# Reading a helical binding site on a Lachnospiraceae lysozyme

A leucine lies exposed on a helix of this Lachnospiraceae lysozyme, with charged side chains nearby. A 94-residue minibinder lays two helices across it.

Target sequence: MIDVRRAVIKLDGFAEDDAEDIRRCLMTLYSVRVGEQPLDRDFGIDNSFLDRPVNIAKNLFALEVIEKTKKYEKRAEVDKVEYEFQKTGQMIPIIYLKKRGDEA

Starting binder: GPQERAELGVVLGLYEGLLADLRAAESPEERLQVLRALSKVASILRAEDYPPVARRAGDRFKREAKRLAKDLSPESVEEFERVAREGIEEVRRN

Predicted structure:
């Protein structure tokens, strides 16, 4: 099962001031569950699919991360999502992000 | 330029992974869940900040997913996968 609360965020290509700010924003975005922010019910990660078979769960999580990052942290784009297996059977996502281009 | 879009590469790879999940799905519920995810990825491909070829692929993928949802026969799944892989290849080359 994917442990979203322990997600690791890896930023590349950001100025140090921006990296600190973006990291805080992304940690909040990825730790909030969809529907729990009263002012914006779409904010956060939908965790309802994470009990599915491992391959499906990984793909659904990556999709959610890409979609929400595009919507809520426009300075960053997802470069890749990797996973580390834990002894408990949990997986810790490692989310790699880089600076988003503006002209696209 | 266009090759600076690492995210687009990830989105295309995600679509490929979900195609494999569709083939591997063991229940109608799983197939529909994967098909809904494929449709969401197709919508992401239609983003204004992606190249026109990606938006065209996204449009086609959404149409094909609607057709597949009405007829989940093995032939329809195979045709869907063929069309999807051709679209992915076209986006990657442009």

All structures and effects here come from a structural model, so they are plausible predictions that no experiment has checked. Each step changes the binder and is compared with the parent, the best design so far.

## The central leucines and the charged rim

What does leucine in place of Ala37 do, where the binder's second helix only grazes the target's Leu60 and Leu63? It is predicted to impair binding severely. No reliable pose emerges, perhaps because the gap is too narrow for leucine.

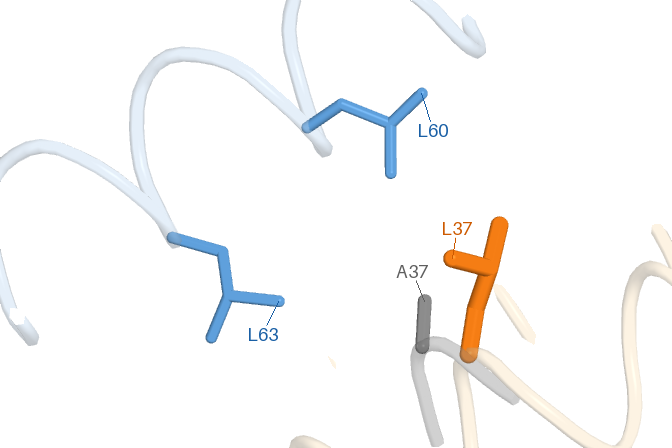
Leucine in place of Ala37 beside Leu60 and Leu63, with the old side chain gray, the new one orange and target residues blue. The close-ups each come from a single predicted structure, whose polar contacts are dashed; a bond that most other predictions lack is treated as absent in the text.

How about aspartate in place of Glu7, with phenylalanine in place of Tyr50? Glu7, on the first helix, meets the target's Ile66 and Glu77 and forms salt bridges with Lys70 and Arg100, while Tyr50, in a loop, brushes Lys70. The pair is predicted to impair binding. Asp7 merely grazes Glu77 and Phe50 has no steady partner. Aspartate may be too short for the bridges, though either change could contribute.

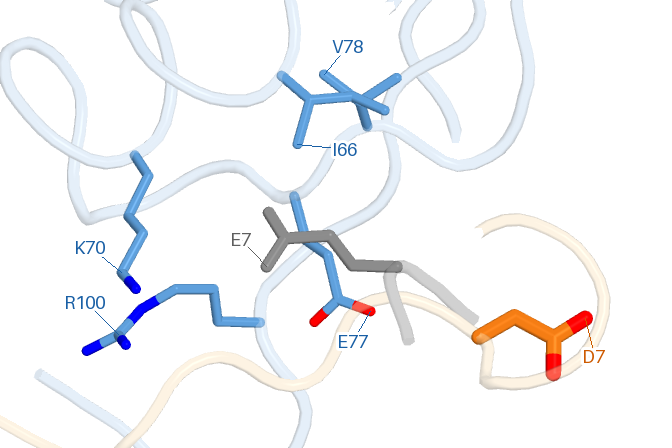
Aspartate in place of Glu7, with the target's Ile66, Lys70, Glu77 and Arg100.

Would valine in place of Ala37 suit the spot beside the target's Leu60 and Leu63? The model predicts greatly impaired binding. Again it finds no dependable pose, suggesting that even a small branched side chain crowds this position.

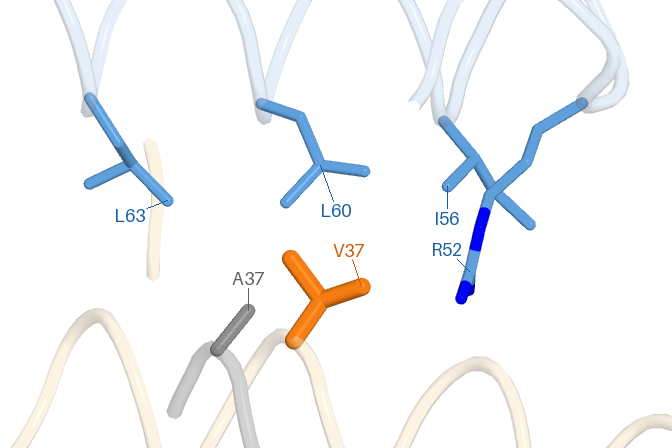
Valine in place of Ala37, near the target's Leu60 and Leu63.

What follows from proline in place of Leu18, which rests on the target's Asn59? Predicted binding is badly impaired. The binder has no settled pose, probably because proline, lacking a backbone NH, disrupts the first helix.

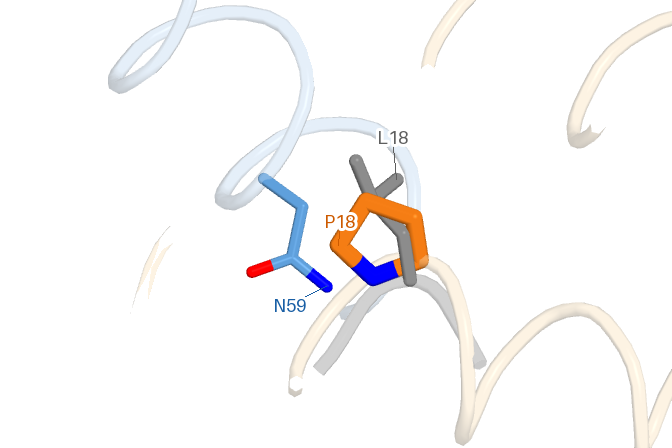
Proline in place of Leu18 near the target's Asn59, with the variant laid onto the parent's pose.

And in a loop, with proline in place of Asp49, which forms a salt bridge with the target's Lys70? This is predicted to impair binding. Pro49 makes no lasting contact, and the missing charge is a likely cause.

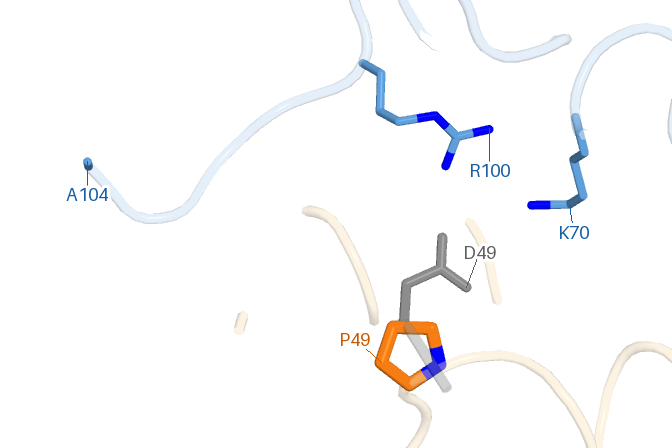
Proline in place of Asp49, with the target's Lys70, Arg100 and Ala104.

## Along the target's helix and its neighboring strand

What comes of glutamate in place of Asp21, a first-helix residue that lies against the target's Ile56 and hydrogen-bonds to Asn59? Impaired binding is the prediction. Glu21 still touches Ile56 but bonds to Asn55 instead. New contacts elsewhere do not compensate, so the shorter reach to Asn59 may matter.

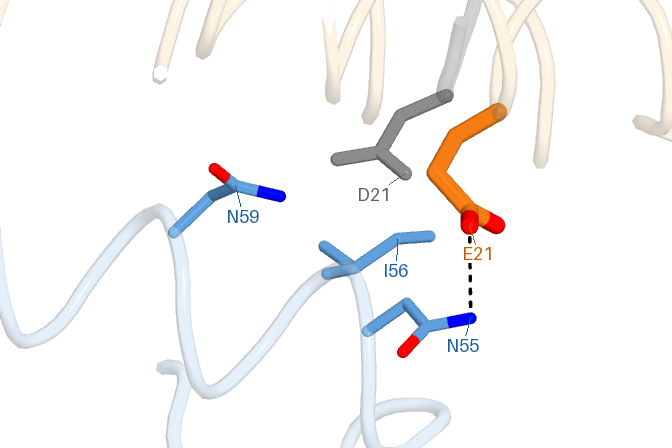
Glutamate in place of Asp21, with the target's Asn55, Ile56 and Asn59.

How does the binder take glutamine in place of Ala6, with methionine in place of Leu18? Ala6 hydrogen-bonds through its backbone to the target's Glu77, and Leu18 touches Asn59. Together they are predicted to impair binding sharply. Gln6 bonds to Lys98 and Met18 spreads over Asn59, Leu60 and Leu63, while the binder's Glu7 stops packing against Lys70. The contacts do not explain so large a drop.

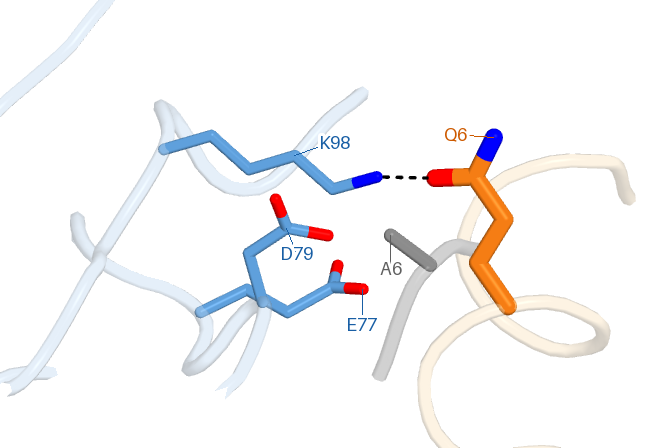
Glutamine in place of Ala6, with the target's Glu77, Asp79 and Lys98.

What about leucine in place of Lys40, which lies across the target's Leu63 from the second helix and pairs with Glu67? Expect heavily impaired binding, the model says. No convincing pose remains. Leucine could cover a hydrophobic neighbor, but has no charge to offer the acid beside it.

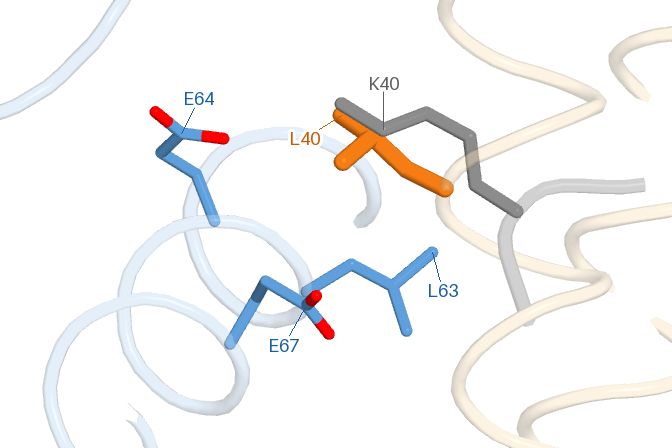
Leucine in place of Lys40, with the target's Leu63, Glu64 and Glu67.

What happens with arginine in place of Glu7 and tyrosine in place of Asp49? Both acids pair with the target's Lys70, and Glu7 also with Arg100. The combination is predicted to impair binding drastically. The model cannot place the binder reliably, plausibly because both acids are gone and a positive charge now faces a positive patch.

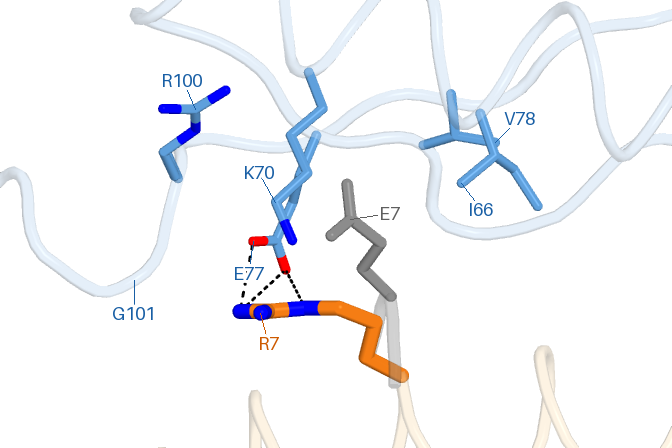
Arginine in place of Glu7, near the target's Lys70, Glu77 and Arg100.

Where do glutamate in place of Ala6 and arginine in place of Gln33 lead? Ala6 bonds to the target's Glu77, while Gln33, on the second helix, hydrogen-bonds to Arg52 and touches Leu60. They lead to a steep predicted impairment of binding. The pose is uncertain. Each change puts like charges together, so either could be responsible.

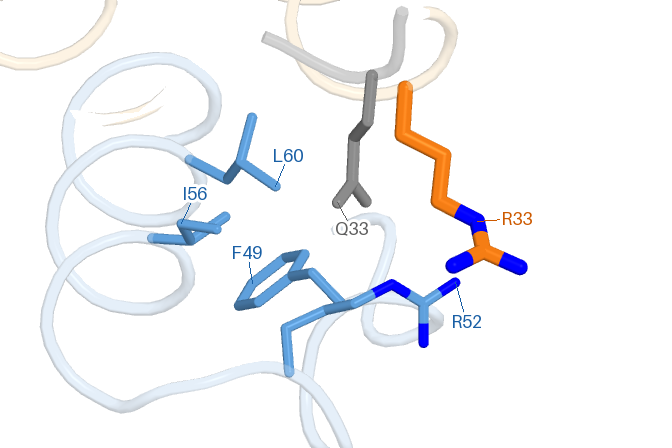
Arginine in place of Gln33, near the target's Arg52 and Leu60.

How does asparagine in place of Leu14 fare, where the first helix nestles against the target's Asn59, Ala62 and Leu63? It is predicted to impair binding. Asn14 keeps Asn59 and Leu63 but loses Ala62. A smaller, polar side chain probably fills this greasy spot less well.

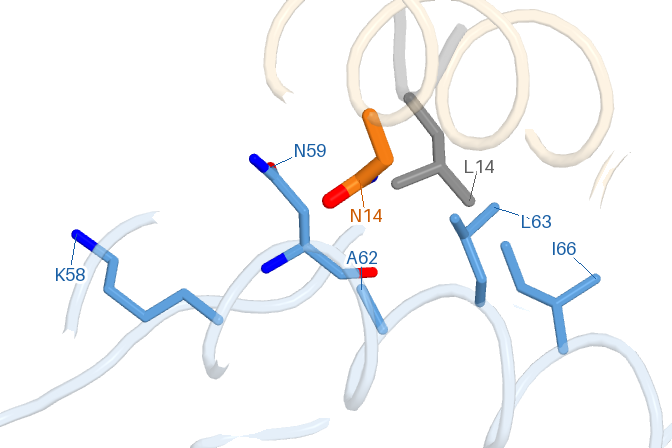
Asparagine in place of Leu14, with the target's Asn59, Ala62 and Leu63.

What is the effect of valine in place of Ile44, which leans on the target's Glu67 from the second helix? Binding is impaired in the prediction. Val44 touches both Leu63 and Glu67, but the binder's Asp21 trades Asn59 for Asn55, and its Glu7 no longer packs on Lys70. Removing one carbon may let the whole binder settle differently.

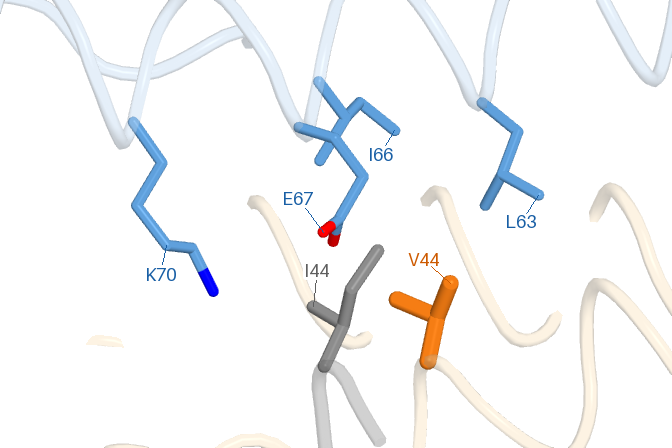
Valine in place of Ile44, with the target's Leu63 and Glu67.

## The two ends of the interface

What does aspartate in place of Glu4 do, in the binder's opening loop, with no steady hold on the target? Predicted binding is essentially unchanged. Asp4 finds no partner either, and the starting design remains the parent.

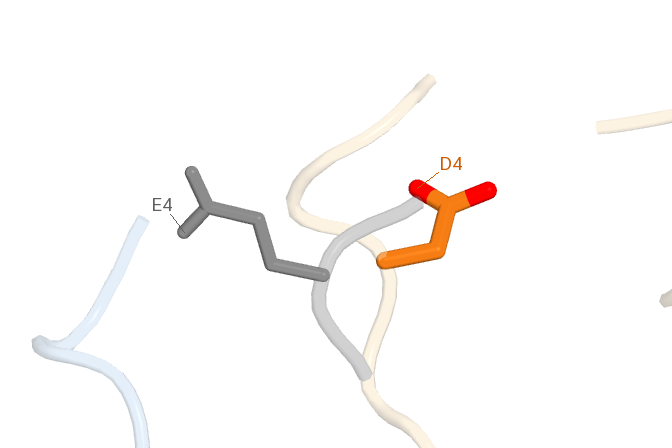
Aspartate in place of Glu4, with no target residue close enough to draw.

What of proline in place of Ala6, with glutamate in place of Gln33? The old residues hydrogen-bond to the target's Glu77 and Arg52, respectively. This pair is predicted to improve binding and becomes the parent. Pro6 packs against Glu77 and Asp79, and Glu33 forms a salt bridge with Arg52 while still touching Leu60. Proline often suits the start of a helix, and glutamate complements arginine, but their shares cannot be separated.

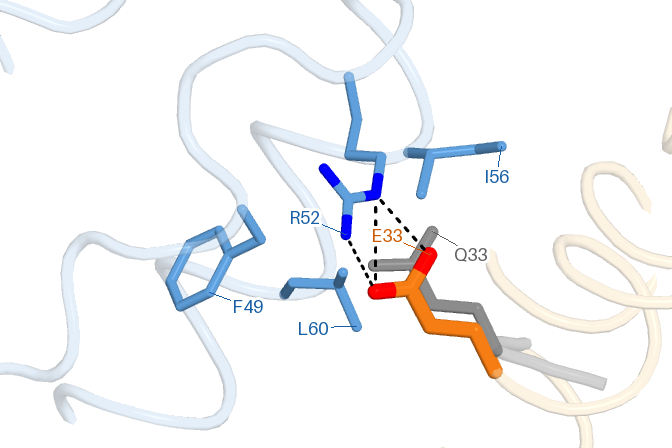
Glutamate in place of Gln33, near the target's Arg52 and Leu60.

## The helix faces and their charged neighbors

How does methionine in place of Leu14 do against the target's Asn59, Ala62 and Leu63, where leucine packs? It is predicted to impair binding greatly. No trustworthy pose is found. Taken with the asparagine result, this suggests that leucine's shape matters as well as its greasiness.

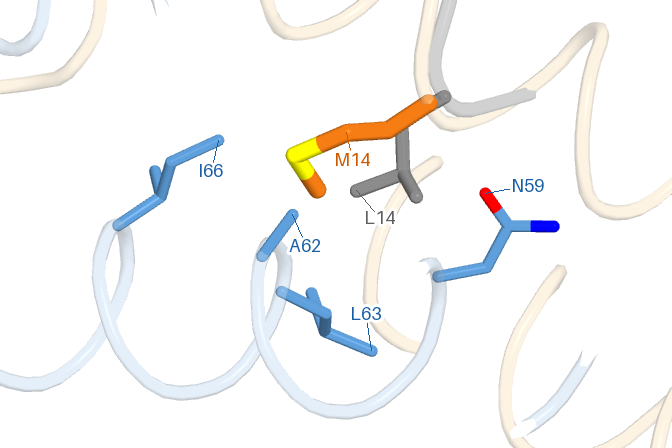
Methionine in place of Leu14 near the target's Asn59, Ala62 and Leu63, with the variant laid onto the parent's pose.

What results from proline in place of Glu4, which has no steady contact, and lysine in place of Glu33, which pairs with the target's Arg52? The forecast is strongly impaired binding. Pro4 stays unengaged, and the pose shifts as Lys33 reaches the target's Asp46, Ser48 and Phe49. The binder's Glu30 takes over Arg52, but its Glu7 loses Lys70. Repulsion from Arg52 may drive the shift, though the proline could contribute.

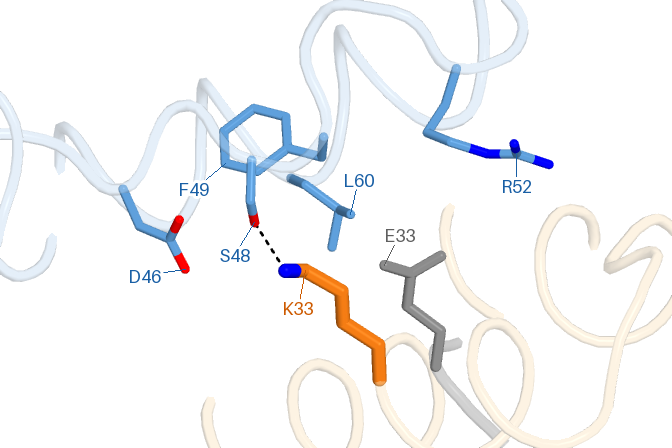
Lysine in place of Glu33, with the target's Asp46, Ser48, Phe49 and Arg52.

How about arginine in place of Lys40, which in this parent packs against the target's Leu63 and Glu67? The change is predicted to improve binding and is carried forward. Arg40 still covers Leu63 and forms salt bridges with both Glu64 and Glu67, although the binder's Glu33 leaves Leu60. Arginine's broad charged tip likely spans the two acids better.

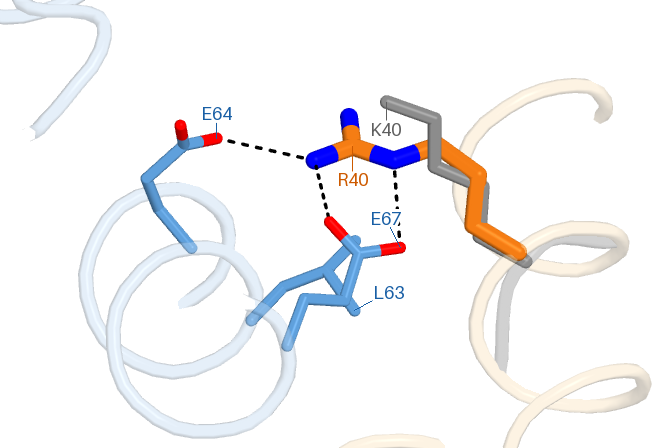
Arginine in place of Lys40, with the target's Leu63, Glu64 and Glu67.

What does alanine in place of Val10 bring, where the first helix now presses on the target's Asp79? It brings a predicted improvement in binding and is kept. Ala10 only skims Ile66, Val78 and Asp79, and the binder's Glu7 and Ile44 lose touch with Ile66. Fewer contacts do not explain the gain, though less bulk beside a charged residue might.

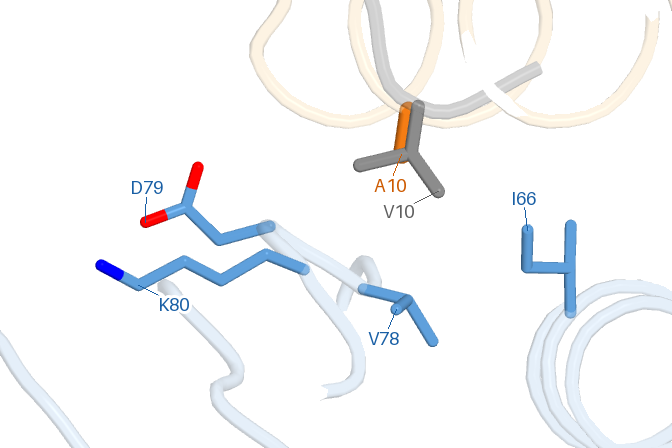
Alanine in place of Val10, with the target's Ile66, Val78 and Asp79.

## The whole interface

The best design carries Pro6, Ala10, Glu33 and Arg40. It has a confidently modelled interface and is predicted to bind far better than the start.

Final binder: GPQERPELGAVLGLYEGLLADLRAAESPEERLEVLRALSRVASILRAEDYPPVARRAGDRFKREAKRLAKDLSPESVEEFERVAREGIEEVRRN

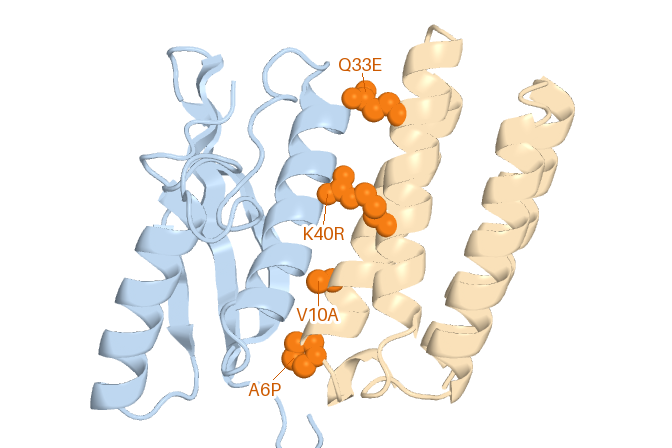
The final complex, with the target pale blue, the binder pale orange and side chains that differ from the start as orange spheres.

The predictions favor a snug hydrophobic core. The binder's Leu14 sits against the target's Asn59, Ala62 and Leu63, supported by Val11, Leu18, Val41 and Ile44, with small alanines at binder positions 10 and 37.

Around that core they favor matched polar partners: the binder's Glu7 for the target's Lys70 and Arg100, Asp49 for Lys70, Glu33 for Arg52, Arg40 for Glu64 and Glu67, and the short Asp21 for Asn59. The binder's Pro6, which arrived with Glu33, rests on the target's Glu77, Asp79 and Lys98.

They argue against bulk at binder position 37, proline at 18 or 49, asparagine or methionine at 14, valine at 44 and leucine at 40. Positive charges at 7 or 33, though tried only alongside other changes, also look best avoided.